Tuning a minibinder against ClpB

The target is the chaperone protein ClpB from Bacillota, in a sequence that may be a single domain: MFYKPLNKEAITTIVDLLMKELNSRLKENKLKCTLTPRAKAFIAEEGFDPVYGARPLKRYLQKTVETLIAKIIIKDDPKPDTEFIVDEKNGELFVKGH

The starting binder is a 93-residue miniprotein: SEEYLREARKGIEEIMELLEKHGLPSEEIRRLLEELAERGKVTVDALEAKDENGREGVYVFVYDRDTREAKLFKVSEAEGYEELLAYLKRLAQ

This is the structural model for those sequences.
Amino acid sequence: MFYKPLNKEAITTIVDLLMKELNSRLKENKLKCTLTPRAKAFIAEEGFDPVYGARPLKRYLQKTVETLIAKIIIKDDPKPDTEFIVDEKNGELFVKGH
Amino acid sequence: SEEYLREARKGIEEIMELLEKHGLPSEEIRRLLEELAERGKVTVDALEAKDENGREGVYVFVYDRDTREAKLFKVSEAEGYEELLAYLKRLAQ
């Protein structure tokens, strides 16, 4: 049987759900976070394992995306209605314009 | 492998815990998942997730190790629960 590529639709749906949960918390401070398509695909790839499933994905988002946002909030005290756009480059997540 | 079975059992336990917490039928799901895991056929996980409006959803993740297909079922809705059950029965055949 030929090797089949992983269908990432379910995994990216989990990423979307976790981002909605993060955004419900950010909304309390009138902030929002959005992943670029490249960042979302990267996170889905890094967070899934055929043995561990999607459990590493929640922790990965916390260690990366939430940490990035928290640092900016502390450093810059962003204005209400600020949107953080998270992108990926060279295997690293970053907030665009930061 | 021993690591695979340990992780599969953790995933099954998480699914059972969430199903029971939300008053959803769990007996047949457990039996099917245990059979499929013993046969090395699936990797499974569960999560609770709230949207921006605070509505809680219960989701079951199933990865078919033979076809390398992943599926996500929102079992907090009756349609999603029925789809999960039908899917697991098909895999167990």
């Amino acid at each position: 049987m030929f090797y089949k590529p992983l269908n990432k639709e379910a995994i990216t749906t989990i990423v979307d759900l976790l981002m909605k949960e993060l955004n419900s918390r950010l909304k309390e401070n009138k902030l929002k976070c959005t992943l670029t398509p490249r960042a979302k695909a990267f996170i889905a790839e890094e967070g899934f394992d055929p043995v561990y499933g999607a459990r590493p994905l929640k922790r990965y988002l916390q260690k990366t995306v939430e940490t990035l946002i928290a640092k900016i909030i502390i450093k810059d005290d962003p204005k209400p209605d600020t949107e953080f756009i998270v992108d990926e480059k060279n295997g690293e997540l970053f907030v665009k314009g930061h | 492998s021993e690591e695979y079975l340990r992780e599969a059992r953790k995933g099954i336990e998480e699914i059972m815990e969430l199903l029971e917490k939300h008053g959803l039928p769990s007996e047949e799901i457990r039996r099917l998942l245990e059979e499929l895991a013993e046969r090395g056929k699936v990797t499974v996980d569960a999560l609770e997730a709230k949207d921006e409006n605070g509505r809680e959803g219960v989701y079951v993740f199933v990865y078919d190790r033979d076809t390398r297909e992943a599926k996500l079922f929102k079992v907090s809705e009756a349609e999603g629960y029925e789809e999960l059950l039908a899917y697991l029965k098909r895999l167990a055949q």

The site combines a target helix bearing Ala10, Ile11, Thr13, Ile14 and Leu17 with two loop regions, one from Tyr3 to Asn7 and the other from Phe48 to Gly53. The second leads into a helix at Ala54 and Arg55. The binder lays its strands across this surface, while its first helix meets target Val51, Tyr52 and Arg55.

All structures and changes in binding here are predicted, not measured. Each mutant is built from the best design so far, the incumbent, and compared with it.

The first mutant carries D45N, and its predicted association with the target is favored over the starting design's. On the binder's first strand, Asp45 forms a salt bridge with target Arg55 and hydrogen-bonds to its backbone. Asn45 instead bonds to the backbone of target Tyr52 and Ala54, and binder Lys10 settles against Arg55. An amide can donate hydrogen bonds as well as accept them, which probably suits this stretch of backbone. The mutant becomes the incumbent.

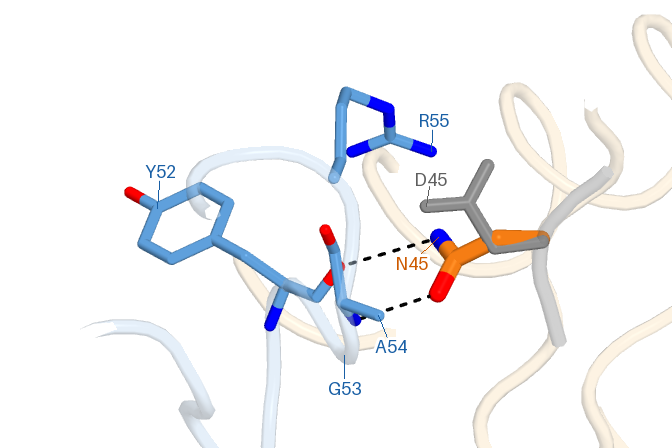
D45N, with the old side chain in gray, the new one in orange, and target Tyr52, Gly53, Ala54 and Arg55 in blue. These views use one predicted model apiece and draw its polar contacts as dashes; some don't hold up in repeat predictions, and the text doesn't count them.

When Y63I is introduced, predicted binding is greatly weakened. Tyr63, on the binder's second strand, spans target Leu6, Phe48 and Pro50, whereas isoleucine reaches only Phe48. A short, branched side chain seems unable to cover the same ground as a ring, and the swap is dropped.

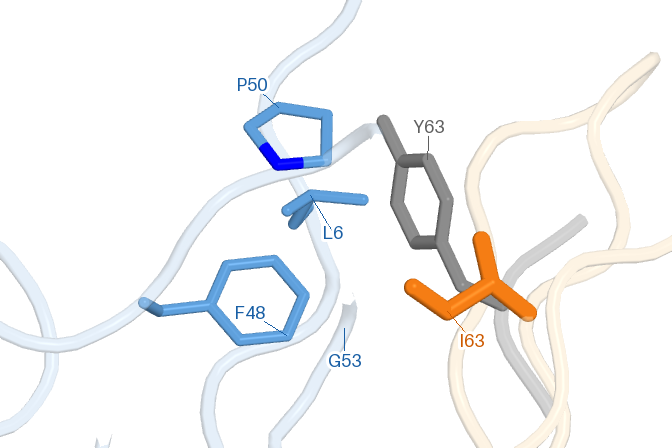
Y63I beside target Leu6, Phe48 and Pro50.

The form with E7Q, Y63F, R65K and R68Y is predicted to perform on a par with the incumbent, which stays. Binder Phe63 keeps the tyrosine's partners, suggesting that the ring does the packing. Binder Gln7 trades a salt bridge to target Arg55 for a hydrogen bond, Lys65 loses the bond to target Pro50, and position 68 shifts from target Tyr3 to Leu6. Gains and losses could be cancelling.

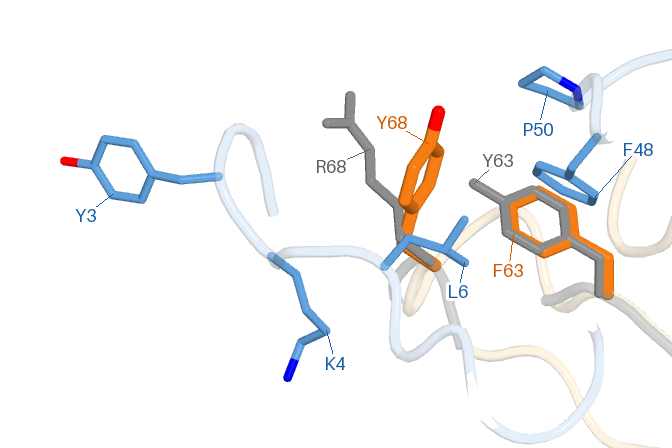
R68Y and Y63F with target Tyr3, Leu6, Phe48 and Pro50.

For the binder carrying K50L, computed association is about level with the incumbent's. Lys50, on the binder's first strand, only grazes target Leu17 and Glu21, and leucine merely brushes target Lys20. Neither side chain appears to do much, and the swap is not kept.

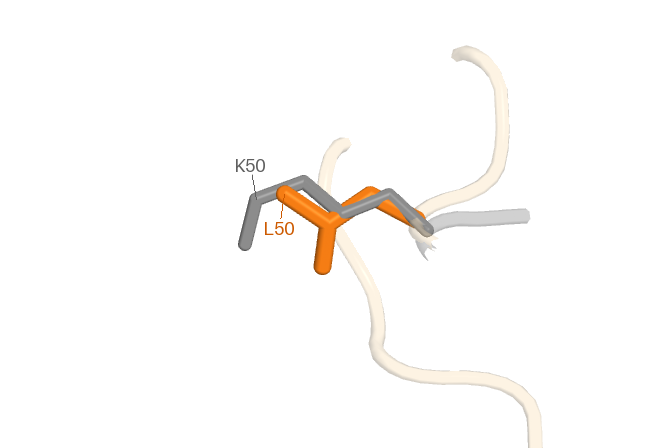
K50L, with no target residue near enough to draw.

When G11S, G57V, R68Y and E79K go in together, predicted binding improves. Ser11, on the binder's first helix, adds a hydrogen bond to target Arg55. Tyr68, on its third strand, leaves the old contact with target Tyr3 to lie against Leu6 and pair with it backbone to backbone. Binder Lys50 gains a backbone hydrogen bond to target Lys20, while Val57 and Lys79 make no lasting contact. Ser11 and Tyr68 look the likeliest contributors, though this mutant cannot separate them. All four swaps pass into the new incumbent.

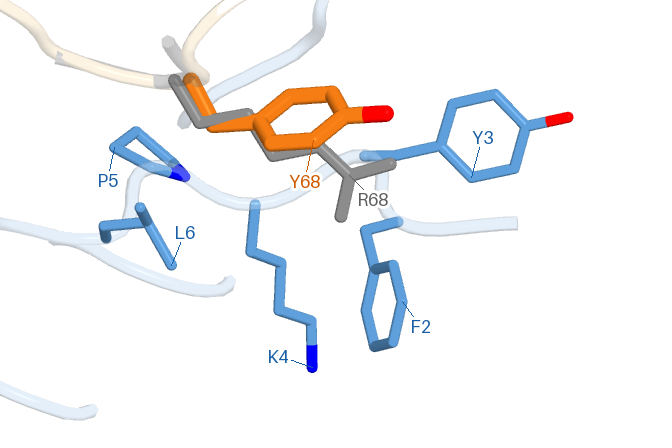
R68Y alongside target residues Phe2 to Leu6.

The S11L form is expected to perform worse than the incumbent. Leucine finds some packing on target Tyr52 but cannot make the serine's hydrogen bond to Arg55, and binder Lys10 also parts from that arginine. A small polar group seems the better fit, so Ser11 stays.

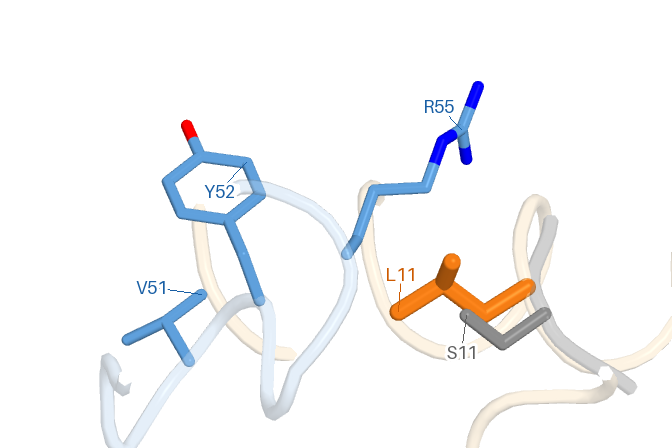
S11L near target Val51, Tyr52 and Arg55.

With the reversal N45D, predicted association is strongly disfavored. Binder Asp45 returns to the backbone of target Arg55 and gives up the bonds to Tyr52 and Ala54. Further away, binder Glu14 loses its salt bridge to Arg55, and Tyr68 its backbone pairing with target Leu6. An acid beside an arginine looks attractive on paper, but the comparison favors the amide in both directions. Asn45 is retained.

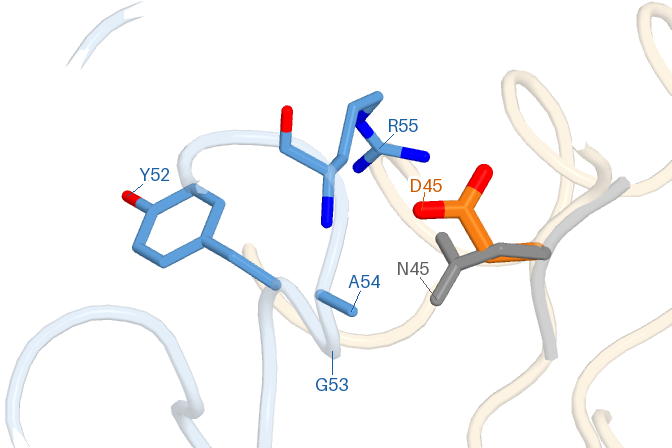
N45D with target Tyr52, Gly53, Ala54 and Arg55.

Introducing L47A weakens modelled binding. Leu47, on the binder's first strand, rests on target Ile14, which alanine is too short to reach. The lost hydrophobic contact is the likely cost, and leucine stays.

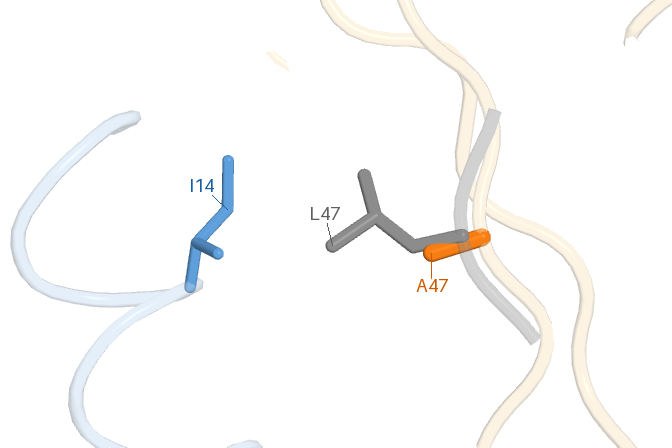
L47A opposite target Ile14.

The mutant with N45D, A49G, K50L and E52K is predicted to perform far worse than the incumbent and is discarded. Binder Asp45 again exchanges the bonds to target Tyr52 and Ala54 for one to Arg55. The other swaps remove light contacts with target Leu17 and Lys20, along with the backbone bond to Lys20. Since N45D is so costly alone, it could explain much of this.

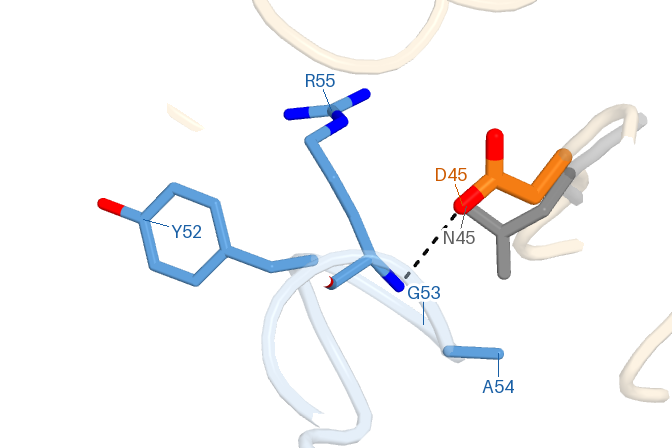
N45D beside target residues Tyr52 to Arg55.

For the binder carrying E3Q, K10Q, N45R and L47Y, computed association is heavily disfavored, and the incumbent stands. The original residues engage target Tyr52, Ala54, Arg55 and Ile14. The mutant cannot be placed reliably on the target, so its contacts offer no explanation, though a long, positive side chain at binder position 45 might sit poorly near target Arg55.

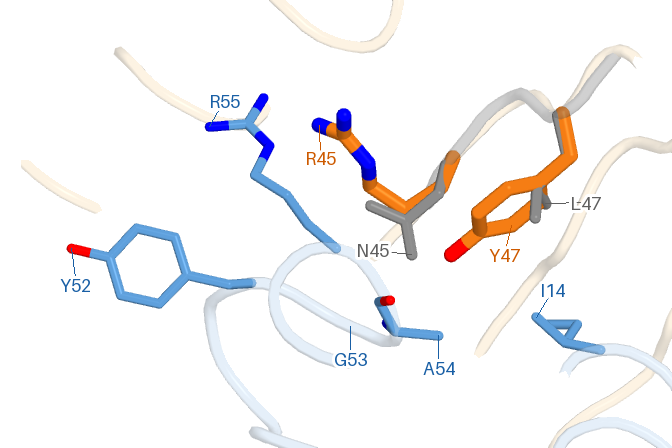
N45R and L47Y with target Ile14 and Tyr52 to Arg55.

When E7W, E14W, K50E and Y63V are introduced, predicted binding falls sharply. These swaps remove the binder glutamates that pair with target Arg55 and the ring that covers target Pro5, Phe48 and Pro50. Either loss could matter, but the modelled arrangement is too uncertain to say what the replacements do. None is kept.

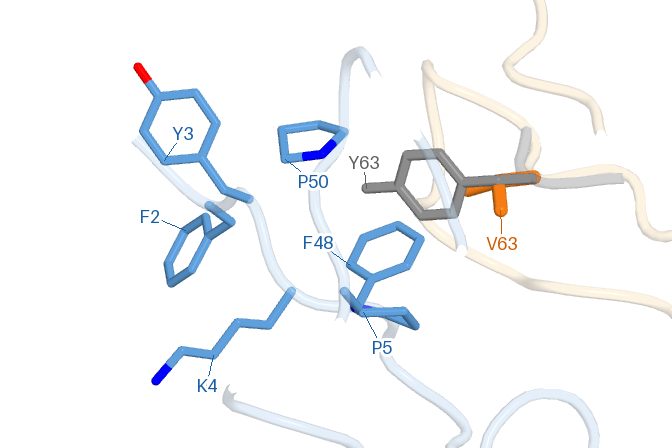
Y63V, laid onto the earlier design's pose, with target Pro5, Phe48 and Pro50.

Against the target, the T43L form is expected to perform much worse than the incumbent. Thr43, on the binder's first strand, both touches target Pro50 and hydrogen-bonds to its backbone. Leucine keeps the touch and adds target Val51, but has no hydroxyl for the bond. Binder Tyr63 also loses target Pro5, and Lys50 its bond to target Lys20. Extra hydrophobic surface apparently cannot replace a well-placed polar group, so Thr43 remains.

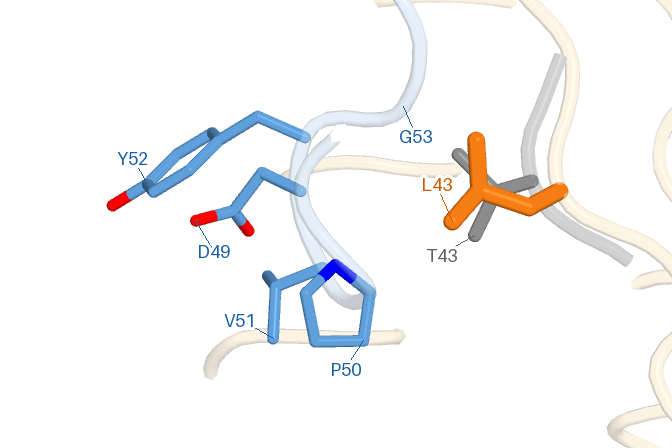
T43L against target residues Asp49 to Gly53.

With S11W, A49Y, K50E and T67W, predicted association is strongly disfavored. Binder Tyr49 makes fuller contact with target Leu17 than alanine does, but Trp11 loses the hydrogen bond to target Arg55, and Glu50 the backbone bond to target Lys20. Trp67, in a binder loop, finds no stable partner. The added bulk seems to buy little, and the incumbent holds.

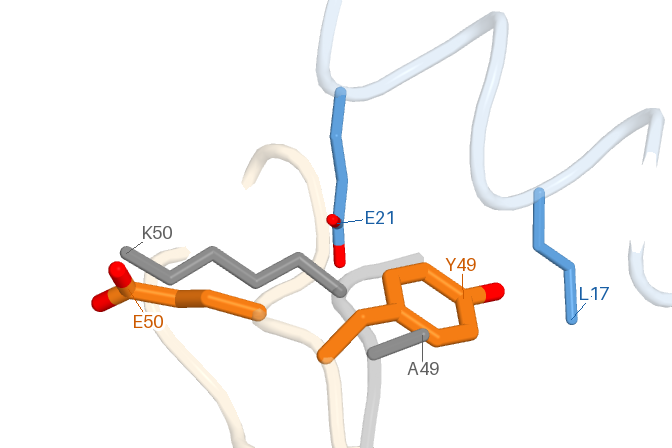
A49Y and K50E near target Leu17 and Glu21.

When K10E, D51E, R65A and Y68F are introduced, modelled binding is weakened. Binder Glu10 leaves target Arg55, Glu51 loses a faint contact with target Lys20, and Ala65 cannot make the arginine's bond to the backbone of target Pro50. Binder Phe68 moves from target Leu6 to Lys4, and the backbone bonds to Leu6 and Asn7 disappear. No single swap can be blamed, and all are dropped.

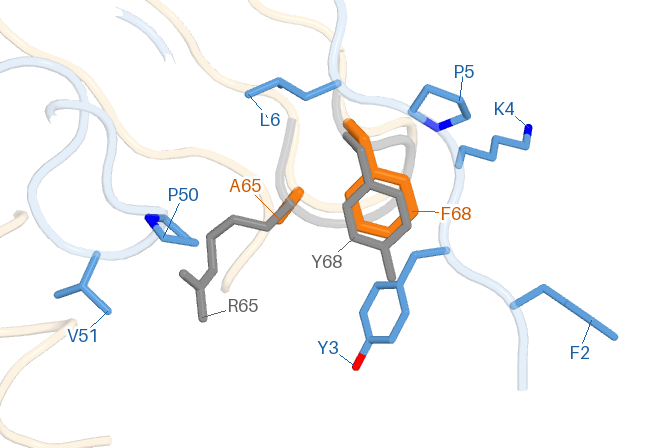
Y68F and R65A with target Lys4, Leu6, Pro50 and Val51.

The form with Y4M, E7Q, L47S and Y68M is predicted to perform far worse than the incumbent. Binder Met4 gains packing on target Val51, but Gln7 loses both Val51 and Arg55. Binder Ser47 lets go of target Ile14, echoing L47A, and Met68 only skims the target loop around Leu6. Several parts of the interface appear to loosen at once, and the mutant is set aside.

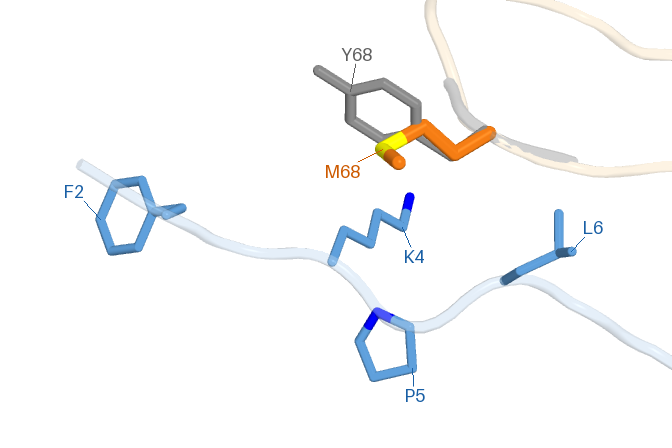
Y68M beside target Phe2, Lys4, Pro5 and Leu6.

For the binder carrying L72M, computed association is disfavored relative to the incumbent. At this position on the third strand, both side chains lie on target Ala10, Thr13 and Ile14, so the contacts do not explain the difference. Methionine's greater flexibility is one possible cost. Leu72 stays.

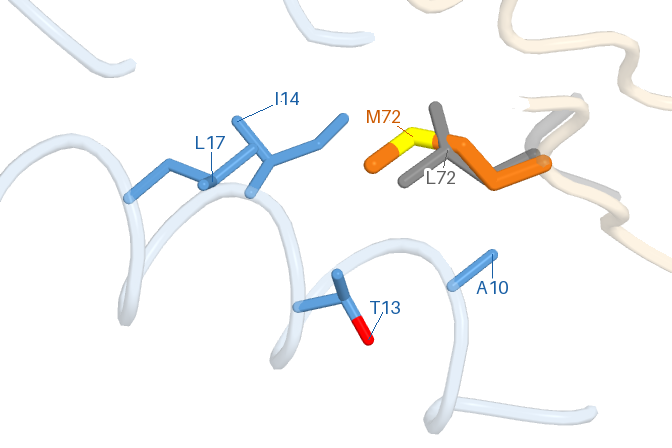
L72M against target Ala10, Thr13, Ile14 and Leu17.

Introducing L47F, Y63L, Y68N and L72F greatly weakens predicted binding. Binder Phe47 and Phe72 extend to target Ala54 and Leu17 respectively, and Asn68 bonds to the target backbone at Lys4 and Asn7 instead of Leu6. Binder Leu63, however, keeps only target Phe48, losing Pro5 and Pro50. The resemblance to Y63I makes the missing ring a suspect, though the other swaps may contribute. The incumbent is unchanged.

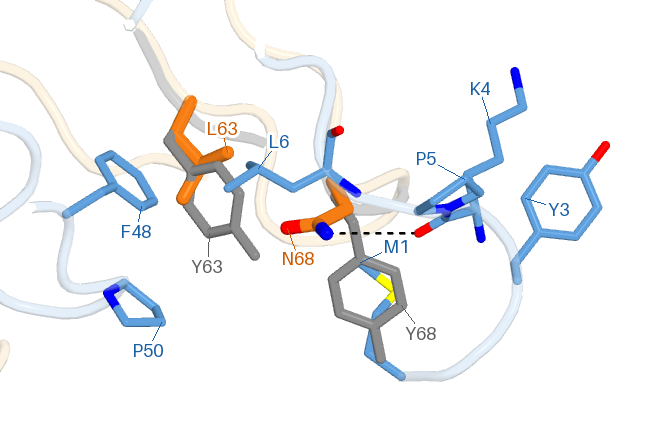
Y68N and Y63L with target Lys4, Pro5, Leu6, Phe48 and Pro50.

The mutant with E3A, Y59F, F61E and E69Q is expected to perform much worse than the incumbent and is not kept. Phe61, on the binder's second strand, sits among target Ala10, Ile11, Ile14 and Phe48. Glutamate retains only Ile14 of these and bonds to the backbone of target Ala54, probably paying to bring a charge into a hydrophobic patch. Binder Ala3 also loses the hydrogen bond to target Tyr52, while Phe59 still meets target Leu17 and Gln69 remains peripheral.

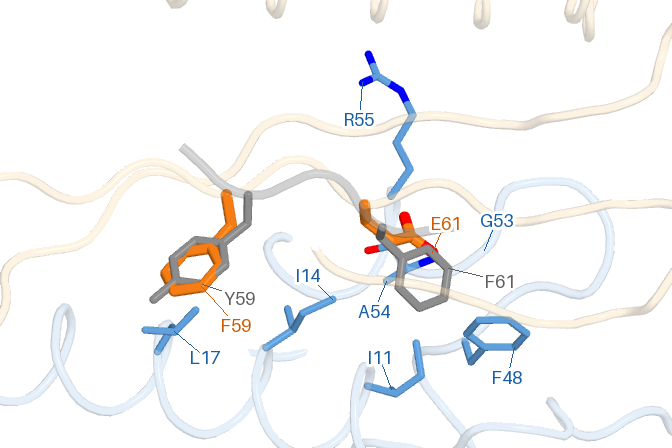
F61E and Y59F with target Ile11, Ile14, Leu17, Phe48 and Ala54.

With E7V, K10E, N45S and L47M, predicted association is disfavored. Binder Glu10 gains a salt bridge to target Arg55 as Val7 loses one. Binder Met47 touches target Leu17 as well as Ile14, but Ser45 lacks the asparagine's bonds to target Tyr52 and Ala54. The new contacts apparently fall short of the old, and the swaps are dropped.

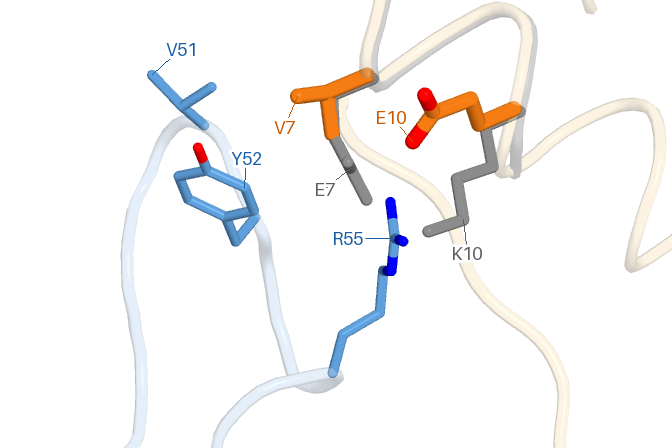
E7V and K10E near target Val51, Tyr52 and Arg55.

The best design overall carries G11S, D45N, G57V, R68Y and E79K. It is predicted to bind far better than the start, with a confidently modelled interface.

Its sequence is: SEEYLREARKSIEEIMELLEKHGLPSEEIRRLLEELAERGKVTVNALEAKDENGREVVYVFVYDRDTYEAKLFKVSEAKGYEELLAYLKRLAQ

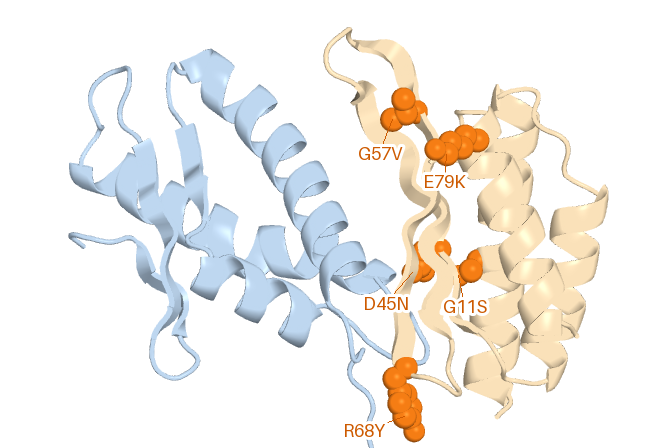
The final complex, with the target in pale blue, the binder in pale orange, and side chains that differ from the start as orange spheres.

Against this target, the predictions favor compact polar residues facing the backbone from Pro50 to Ala54. Binder Thr43 and Asn45 have the clearest support, with Arg65 also bonding to target Pro50. Around target Tyr52 and Arg55, the favored design presents Glu3, Glu7, Ser11 and Glu14 from its first helix, although only the serine is tested alone.

For the hydrophobic surface, the predictions favor an aromatic ring at binder position 63 over target Phe48 and Pro50, and leucines at 47 and 72 around target Ile14. Binder Phe61 in the same patch and Tyr68 along target Leu6 also look worth keeping, on the weaker evidence of combined swaps. The changes to avoid in the binder are an acid at 45, leucine in place of the hydroxyl-bearing residues at 11 and 43, an aliphatic side chain at 63, a small one at 47, methionine at 72 and, probably, a charge at 61.